Client: The target is bacterial DNA primase: MVEMTMQVPDKLAQRLRPMSPWLATVLELSLVRFKTPAVQTASEIIDFLSTGPSLSDVAAYTVSERAQERLRRLLALNEAGMLSSEEQAELDEIEQIEHIMTLLKAQARKQSAGEANE

The starting nanobody is: EVQLLESGGGEVQPGGSLRLSCAASGFTISRYYMSWYRQAPGKQREWVSTITPYGSTDYAESVKGRFTISRDNAKNTLYLQMSSLRAEDTAVYYCAAGRLLLGPVGRPEYWGQGTLVTVKP

Backbone model:
Amino acid sequence: MVEMTMQVPDKLAQRLRPMSPWLATVLELSLVRFKTPAVQTASEIIDFLSTGPSLSDVAAYTVSERAQERLRRLLALNEAGMLSSEEQAELDEIEQIEHIMTLLKAQARKQSAGEANE
Amino acid sequence: EVQLLESGGGEVQPGGSLRLSCAASGFTISRYYMSWYRQAPGKQREWVSTITPYGSTDYAESVKGRFTISRDNAKNTLYLQMSSLRAEDTAVYYCAAGRLLLGPVGRPEYWGQGTLVTVKP
């Protein structure tokens, strides 16, 4: 873990303050150079995290029905051996999104299991 | 059709060891978050451990250091090695598979039927 401090304009600081607990994740998602429609899923997650959700909100969070349907479609094509190269790249980018989200969901899972605090 | 089938449960003395297996069919476990959950009588189902598609592992605090999750992608099988078992580990153990983005935490898409582990008092 590294602590970072930076100077930002007052207006930007006010936009960032609600998402402060999630800012590292928002930055990681923003730094991915998406080349497929997976960018739409990343944008949904950034929008959600930008509202400043609680840890329980994160634990309950799912992406939109449209994004879920798309991912299920890609998974079905993968199991059938029918992914195009473009669809393979899209599934790979979704997996990158999931990789970035892993720490947040792991923390939320432990809170849901009731093991996080005394 | 997706199926998860647990095996390896049984009775064991305190301090003993068991190895649980979960054979998957209808999908490739290497692309899924694979997890173990357990449910003791009269209690809510609780998360035990997860292994990610990337090989990272995580554990509930109550089992950390005693349980090891692993997988064999060639056999499409998930494992849970349990050691230093205690009476409070008595539960039905479930294998589960999911994608991180498809559901709330604690709600994997696919579940096995469970295998009973009993640690005698």
């Amino acid at each position: 873990m590294v602590e970072m401090t930076m100077q930002v304009p007052d207006k930007l600081a006010q936009r960032l303050r609600p998402m402060s607990p999630w800012l590292a994740t928002v930055l990681e998602l923003s730094l991915v150079r998406f080349k497929t429609p997976a960018v739409q899923t990343a944008s949904e997650i950034i929008d959600f995290l930008s509202t400043g959700p609680s840890l329980s909100d994160v634990a309950a969070y799912t992406v939109s029905e449209r994004a879920q349907e798309r991912l299920r479609r890609l998974l079905a094509l993968n199991e059938a051996g029918m992914l195009s190269s473009e669809e393979q790249a899209e599934l790979d980018e979704i997996e990158q999104i999931e990789h970035i989200m892993t720490l947040l969901k792991a923390q939320a899972r432990k809170q849901s299991a009731g093991e996080a605090n005394e | 059709e997706v199926q998860l089938l647990e095996s390896g449960g049984g009775e064991v003395q305190p301090g003993g060891s068991l190895r649980l297996s979960c054979a998957a069919s209808g999908f490739t476990i290497s692309r899924y978050y694979m997890s173990w959950y357990r449910q003791a009588p009269g209690k809510q189902r609780e998360w035990v451990s997860t292994i990610t598609p990337y090989g990272s592992t995580d554990y509930a605090e109550s089992v950390k250091g005693r349980f090891t999750i692993s997988r064999d992608n060639a056999k499409n099988t998930l494992y849970l090695q349990m050691s230093s078992l205690r009476a409070e580990d008595t539960a039905v153990y479930y294998c589960a598979a999911g994608r991180l983005l498809l559901g709330p935490v604690g709600r994997p898409e696919y579940w096995g039927q469970g295998t009973l582990v009993t640690v005698k008092p």

Consultant: Every structure and effect on binding here is a computed best guess, not a measurement.

Client: The first trial puts L100R and L102S into the binder's CDR3. What happens?

Consultant: The pair is expected to reduce affinity greatly. Originally, binder L100 rests against target E98, M101 and K105, and binder L102 against target Q68, L71 and R72. The variant cannot be placed reliably. Serine probably covers too little of that helix, and arginine may be repelled by target K105. The starting design remains the current lead.

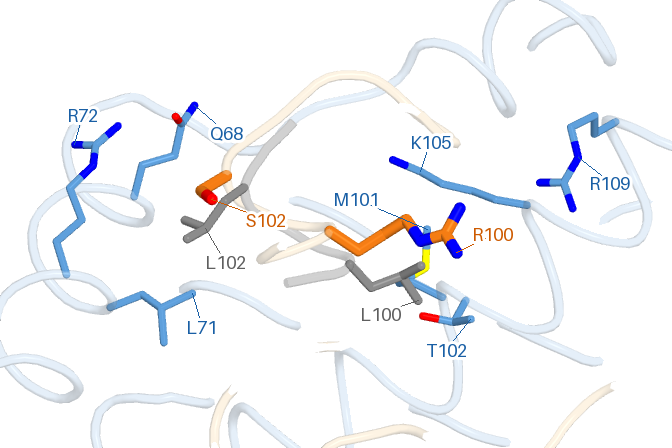
L100R and L102S are shown near target L71, R72 and K105, with old side chains gray, new ones orange and target residues blue. Each close-up shows one of several predicted models, with close polar atoms joined by dashes; a bond that most other predictions lack is treated as absent in the text.

Client: What about G26A in CDR1, Y59R in CDR2, and G103R and P104Q in CDR3?

Consultant: A predicted loss, with no dependable pose. Binder P104 lies against target A60 and T62 in the current lead, while the other three only graze the target. Replacing neighbouring glycine and proline residues may upset the CDR3 turn.

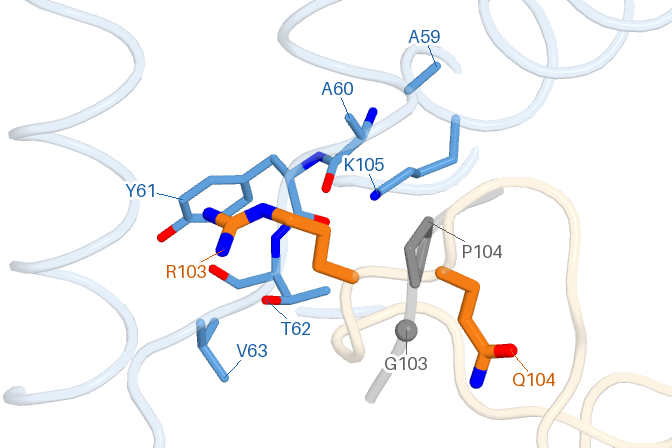
P104Q and G103R are laid onto the earlier pose, near target A60, Y61 and T62.

Client: And R31K in CDR1, T52Y and Y54F in CDR2, and L100E?

Consultant: The modelled interaction gets stronger, making this the current lead. Binder E100 forms salt bridges with target K105 and R109 and a hydrogen bond with target T102, which leucine's side chain cannot do. Binder Y52 reaches target R109, and binder K31 preserves the salt bridge to target E95. Binder F54 gives up a hydrogen bond to that residue's backbone but lies against target H99, T102 and L103. The pose shifts, and binder Y33 loses its contacts. Better charge matching plausibly helps, though no substitution is isolated.

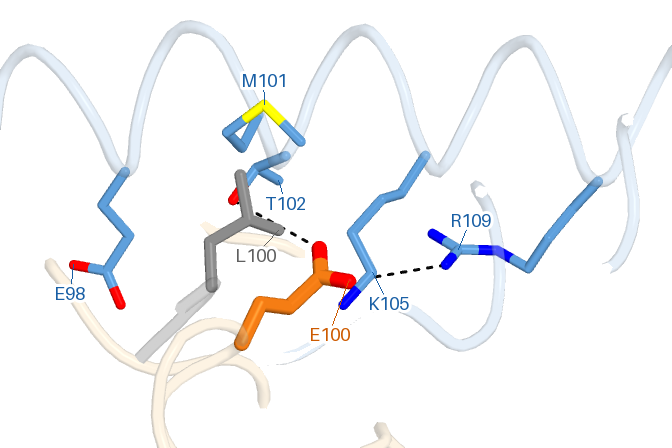
L100E is shown with target E98, T102, K105 and R109.

Client: How do Y52E and L102Q fare?

Consultant: They bring a large predicted loss, and the binder's placement becomes uncertain. Binder Y52 no longer offers its ring and hydroxyl to target R109. Glutamine, like serine earlier, may be too polar to replace binder L102 against target L71.

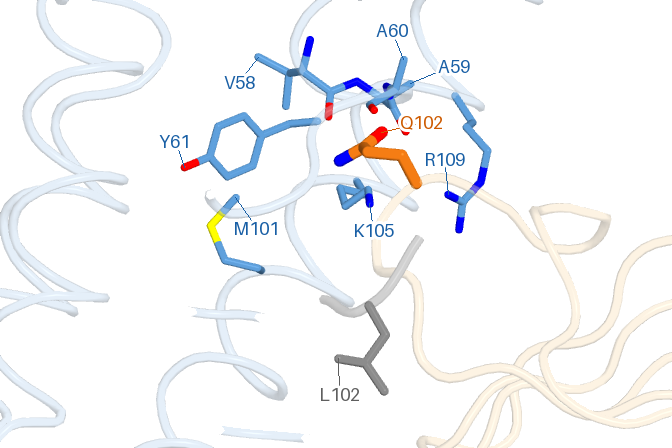
L102Q is laid onto the earlier pose, with target A60, M101 and K105 drawn.

Client: What do F27L in CDR1 and V105P in CDR3 do?

Consultant: They are expected to enhance affinity, and both are carried forward. Binder V105 only brushes target R109, whereas proline settles against target A60 and T62 and may stiffen the loop. Binder position 27 stays marginal beside target E79. Binder E100 gains packing against target E98 and M101 but loses its salt bridge to target R109, so that bridge seems dispensable.

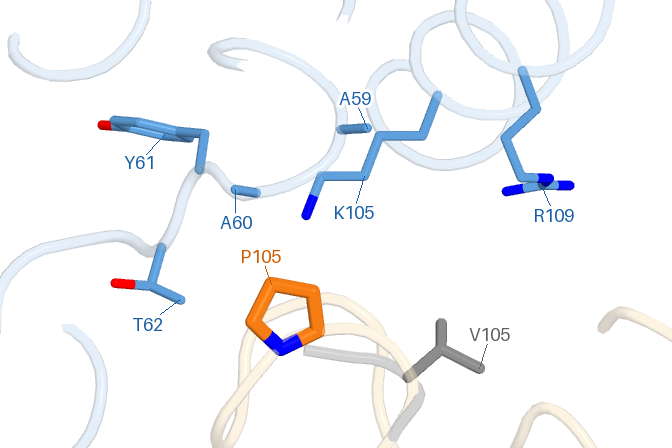
V105P appears beside target A59, A60 and T62.

Client: Next, R99K and L102R, both in CDR3?

Consultant: The modelled interaction gets much weaker, with no trustworthy pose. In the current lead, binder R99 lies along target L75 and forms salt bridges with target E95 and E98. Lysine keeps the charge but changes its reach. Arginine at binder position 102 would bring positive charge beside target R72, a plausible source of repulsion.

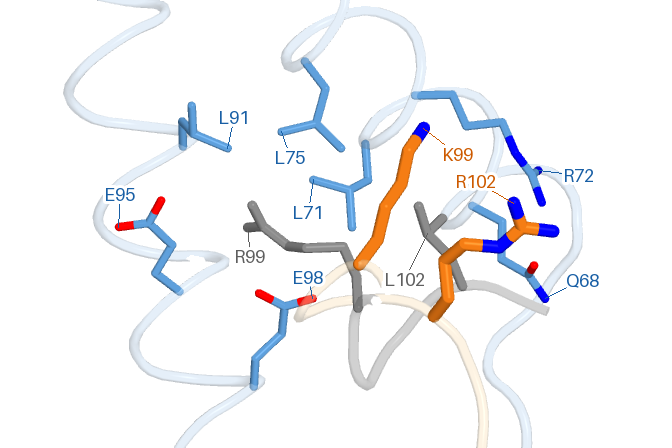
L102R and R99K are laid onto the earlier pose, near target R72, E95 and E98.

Client: What if R99V comes with P104H?

Consultant: That is predicted to be very harmful. Valine cannot reproduce binder R99's salt bridges, and histidine removes the backbone constraint of binder P104, which now only skims target T62. Either could matter, but the variant's structure is too uncertain to tell.

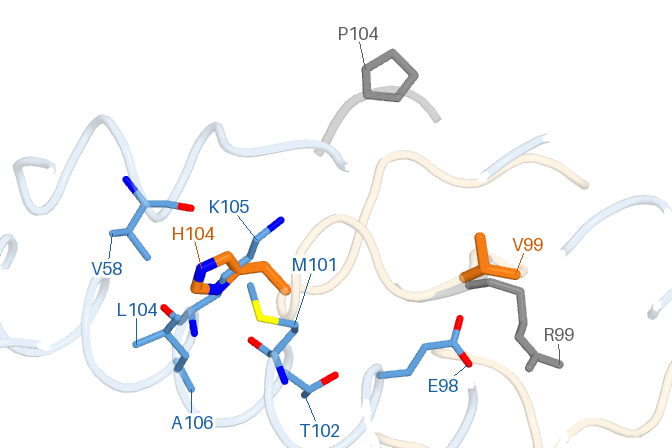
R99V and P104H are laid onto the earlier pose, with target E98, M101 and K105 drawn.

Client: How about Y52K with L101W in CDR3?

Consultant: Affinity is expected to fall sharply. Binder L101 nestles among target V63, I97 and E98. Tryptophan touches these and more, including target T41, L71 and I94, but in a different pose. Binder position 52 moves from target T102 to a salt bridge with target E98. The bulky ring may not fit the original arrangement, and extra contacts need not mean a better design.

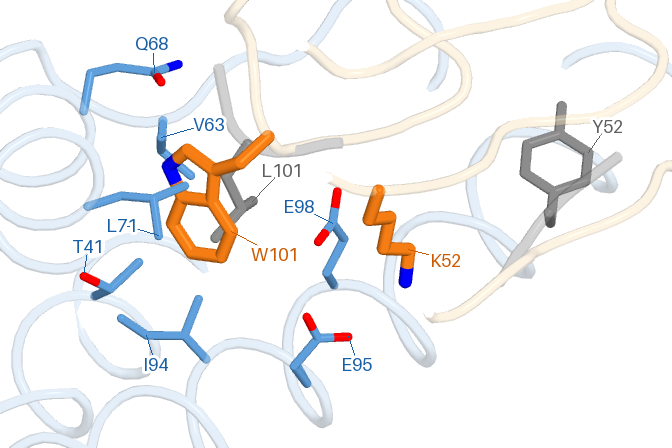
L101W and Y52K are shown among target V63, L71, I94 and E98.

Client: And F54T with D58Y, both in CDR2?

Consultant: A large predicted loss, again in a different pose. Binder F54 rests on target H99, while threonine instead hydrogen-bonds to target D92 and E95. Binder Y58 meets target Q96 and H99, where aspartate has no consistent partner. These new contacts apparently cannot make up for the original arrangement.

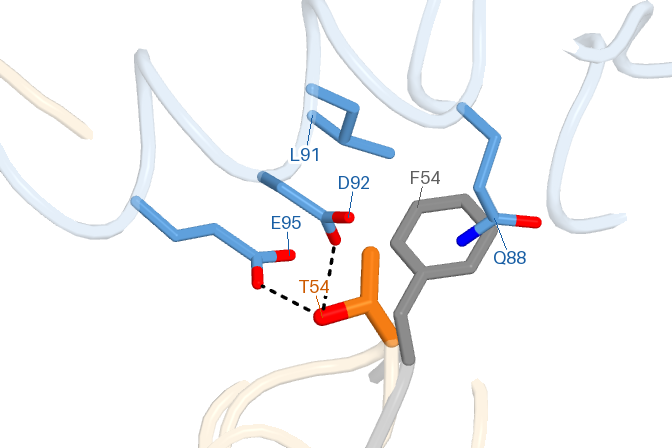
F54T is shown near target L91, D92 and E95, with the old binder laid onto the new pose.

Client: What comes of K31R, F54D, R99F and P105I?

Consultant: Together they are expected to reduce affinity. Binder F99 covers target L71 and L75 but cannot form arginine's salt bridges. Binder R31 hardly reaches target E95, and binder I105 loses proline's seat on target A60 and T62. As the pose shifts, binder D54 leaves target H99 and pairs with target K110, seemingly too little compensation.

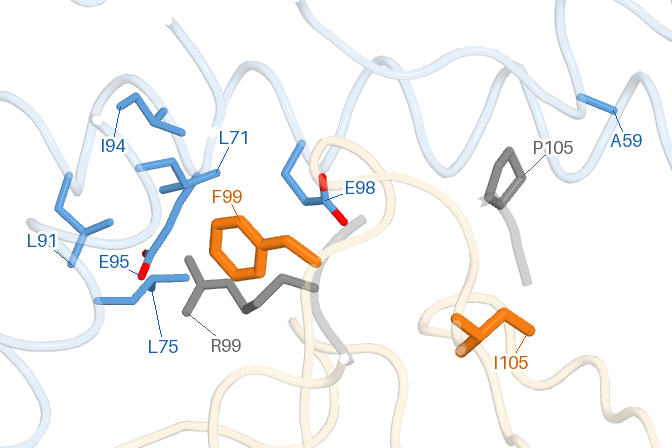
R99F and P105I appear with target A59, L71, L75 and E98.

Client: What about E100V and G103S?

Consultant: They are predicted to be harmless but no improvement, so the current lead stays. Valine gives up glutamate's salt bridge to target K105 yet still lies against target M101 and K105. Serine loses glycine's backbone hydrogen bond to target Q68, while binder L101 gains one to target V63. The exchanges may roughly cancel, suggesting that charge at binder position 100 is not essential.

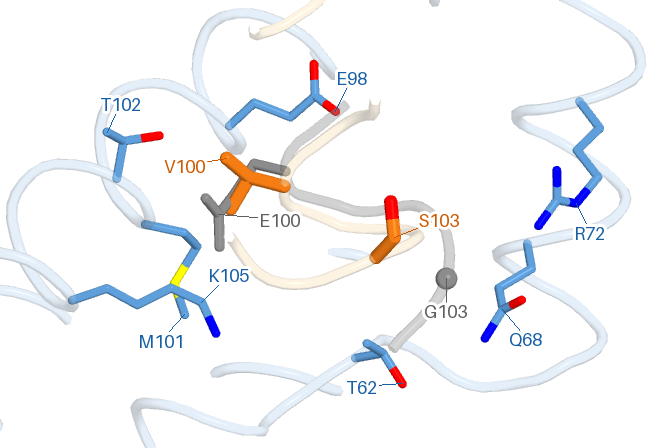
E100V and G103S are shown with target T62, Q68, M101 and K105.

Client: And E100Y and G103Q, at the same positions?

Consultant: Here the modelled interaction weakens greatly, and no pose is convincing. The salt bridge to target K105 is again removed, but the valine variant tolerates that. The greater bulk of tyrosine, glutamine or both is a likelier cause.

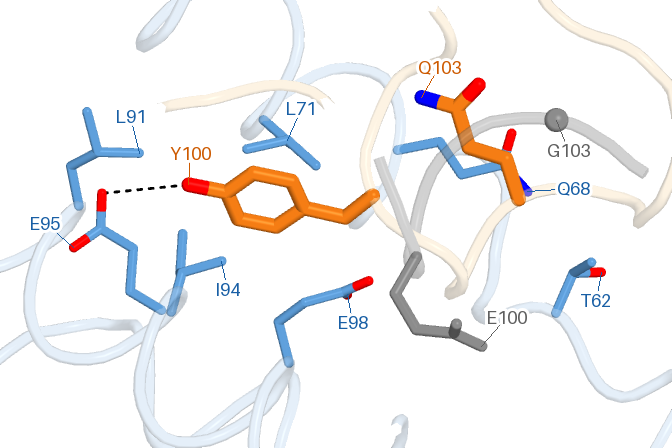
E100Y and G103Q are drawn with target T62, Q68 and E98.

Client: How does G26N with L101H do?

Consultant: It is predicted to be very harmful, leaving the binder without a clear placement. Binder G26 only grazes target E79, whereas binder L101 sits against the hydrophobic target residues V63 and I97. A polar, flat histidine probably suits that spot poorly, though the glycine substitution may contribute.

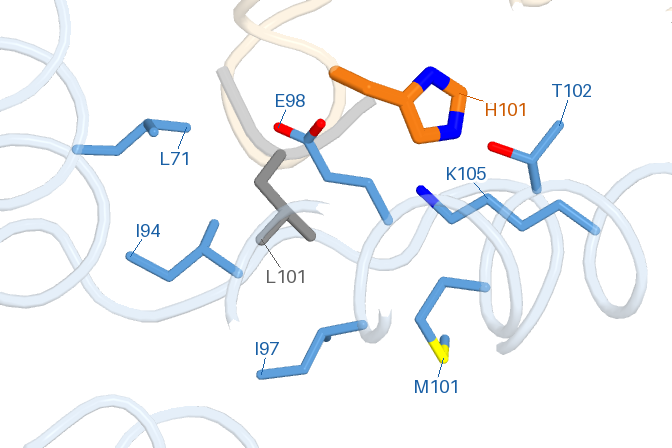
L101H appears among target L71, I97, E98 and M101.

Client: Then L27H, Y52F, F54M and P104W?

Consultant: A large loss is predicted. Binder Y52 and F54 rest on target T102 and H99 respectively, while binder L27 and P104 make only glancing contact. Tryptophan in place of proline could distort CDR3, but with four substitutions and no reliable pose, the cause remains open.

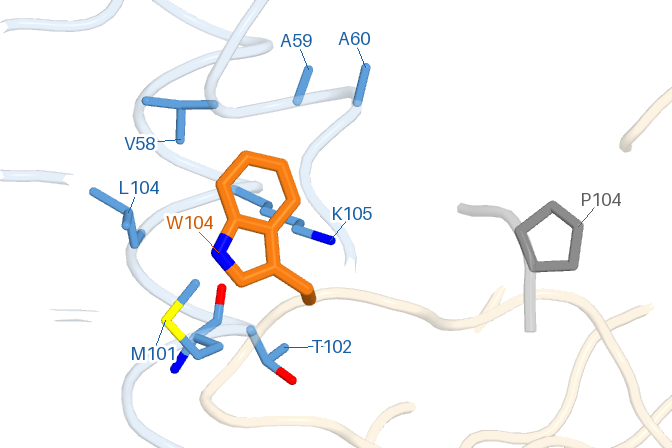
P104W is laid onto the earlier pose, near target A59, A60 and M101.

Client: What do G26V and L27V do in CDR1?

Consultant: They are expected to reduce affinity. Binder V26 makes fuller contact with target E79 than glycine does, and binder position 27 remains peripheral. The contacts do not explain this result.

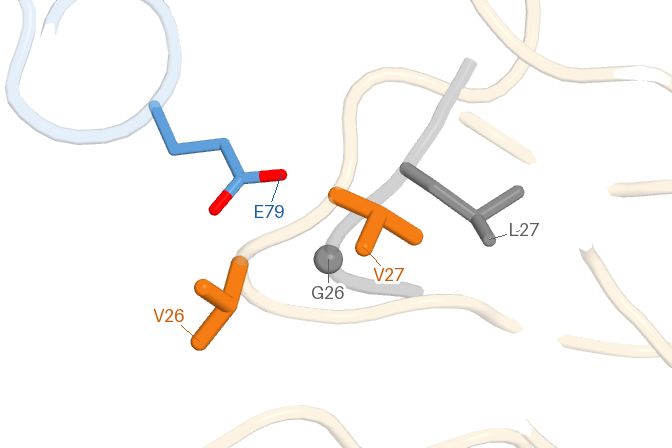
G26V and L27V are shown beside target E79.

Client: And Y32W in CDR1, with R99Y, E100Y and P105T?

Consultant: The modelled interaction gets far weaker, with no settled pose. Binder Y32 only brushes target L75, but the other substitutions remove salt bridges to target E95, E98 and K105, along with the proline against target A60. Three large rings may also crowd the interface.

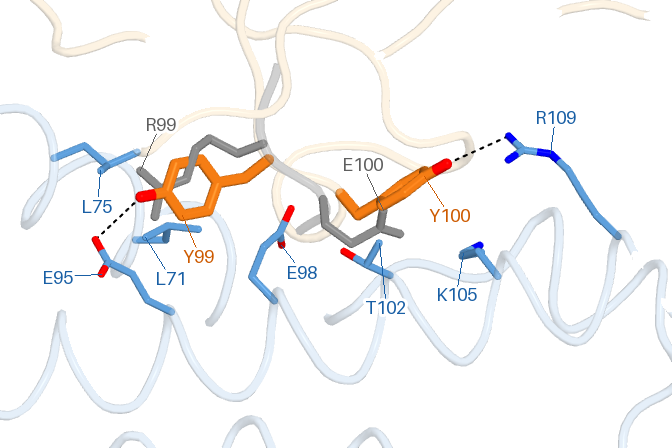
E100Y and R99Y are drawn with target L75, E95, E98 and K105.

Client: What happens with R99M and G103N?

Consultant: A large predicted gain, and this becomes the current lead. Methionine gives up the salt bridges to target E95 and E98 and lies against target L71 and E98. Asparagine loses glycine's backbone hydrogen bond to target Q68 and only skims target T62, R72 and K105. Elsewhere, binder T28 gains hydrogen bonds to target E79, and binder K31 reaches target L91. A flexible, nonpolar methionine may let CDR1 settle closer, but the two substitutions share the credit.

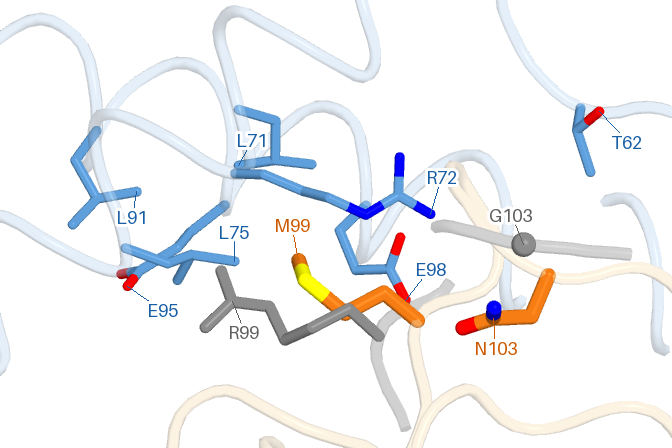
R99M and G103N appear with target T62, L71, R72 and E98.

Client: Which design is best overall?

Consultant: That one, with a large predicted gain over the start. It carries F27L, R31K, T52Y, Y54F, R99M, L100E, G103N and V105P.

Its sequence is: EVQLLESGGGEVQPGGSLRLSCAASGLTISKYYMSWYRQAPGKQREWVSTIYPFGSTDYAESVKGRFTISRDNAKNTLYLQMSSLRAEDTAVYYCAAGMELLNPPGRPEYWGQGTLVTVKP

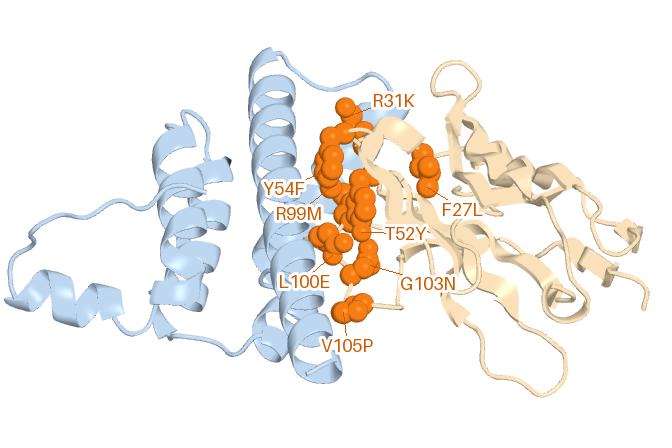
The whole final complex shows the target in pale blue and the binder in pale orange, with side chains that differ from the start as orange spheres.

Client: So what does this target want from a binder?

Consultant: The predictions favor a CDR3 that lays medium-sized nonpolar side chains against the target's helices. Binder M99 meets target L71 and E98, binder L101 sits among target V63, L71, I97 and M101, and binder L102 covers target Q68, L71 and R72. Glutamate at binder position 100 pairs with target K105, though valine appears tolerable. Binder prolines 104 and 105 rest along target A59, A60 and T62.

Around that core, the predictions favor aromatic rings at binder positions 52 and 54, over target T102 and H99. Polar partners complete the rim: binder T28 for target E79, binder K31 for target E95, and binder E109 for target R72.

They disfavor polar or charged replacements for binder L102, tryptophan or histidine at 101, tyrosine or arginine at 100, aromatic rings at 99, and replacing P104. Each of those comes with other substitutions, so these warnings are inferences from combinations.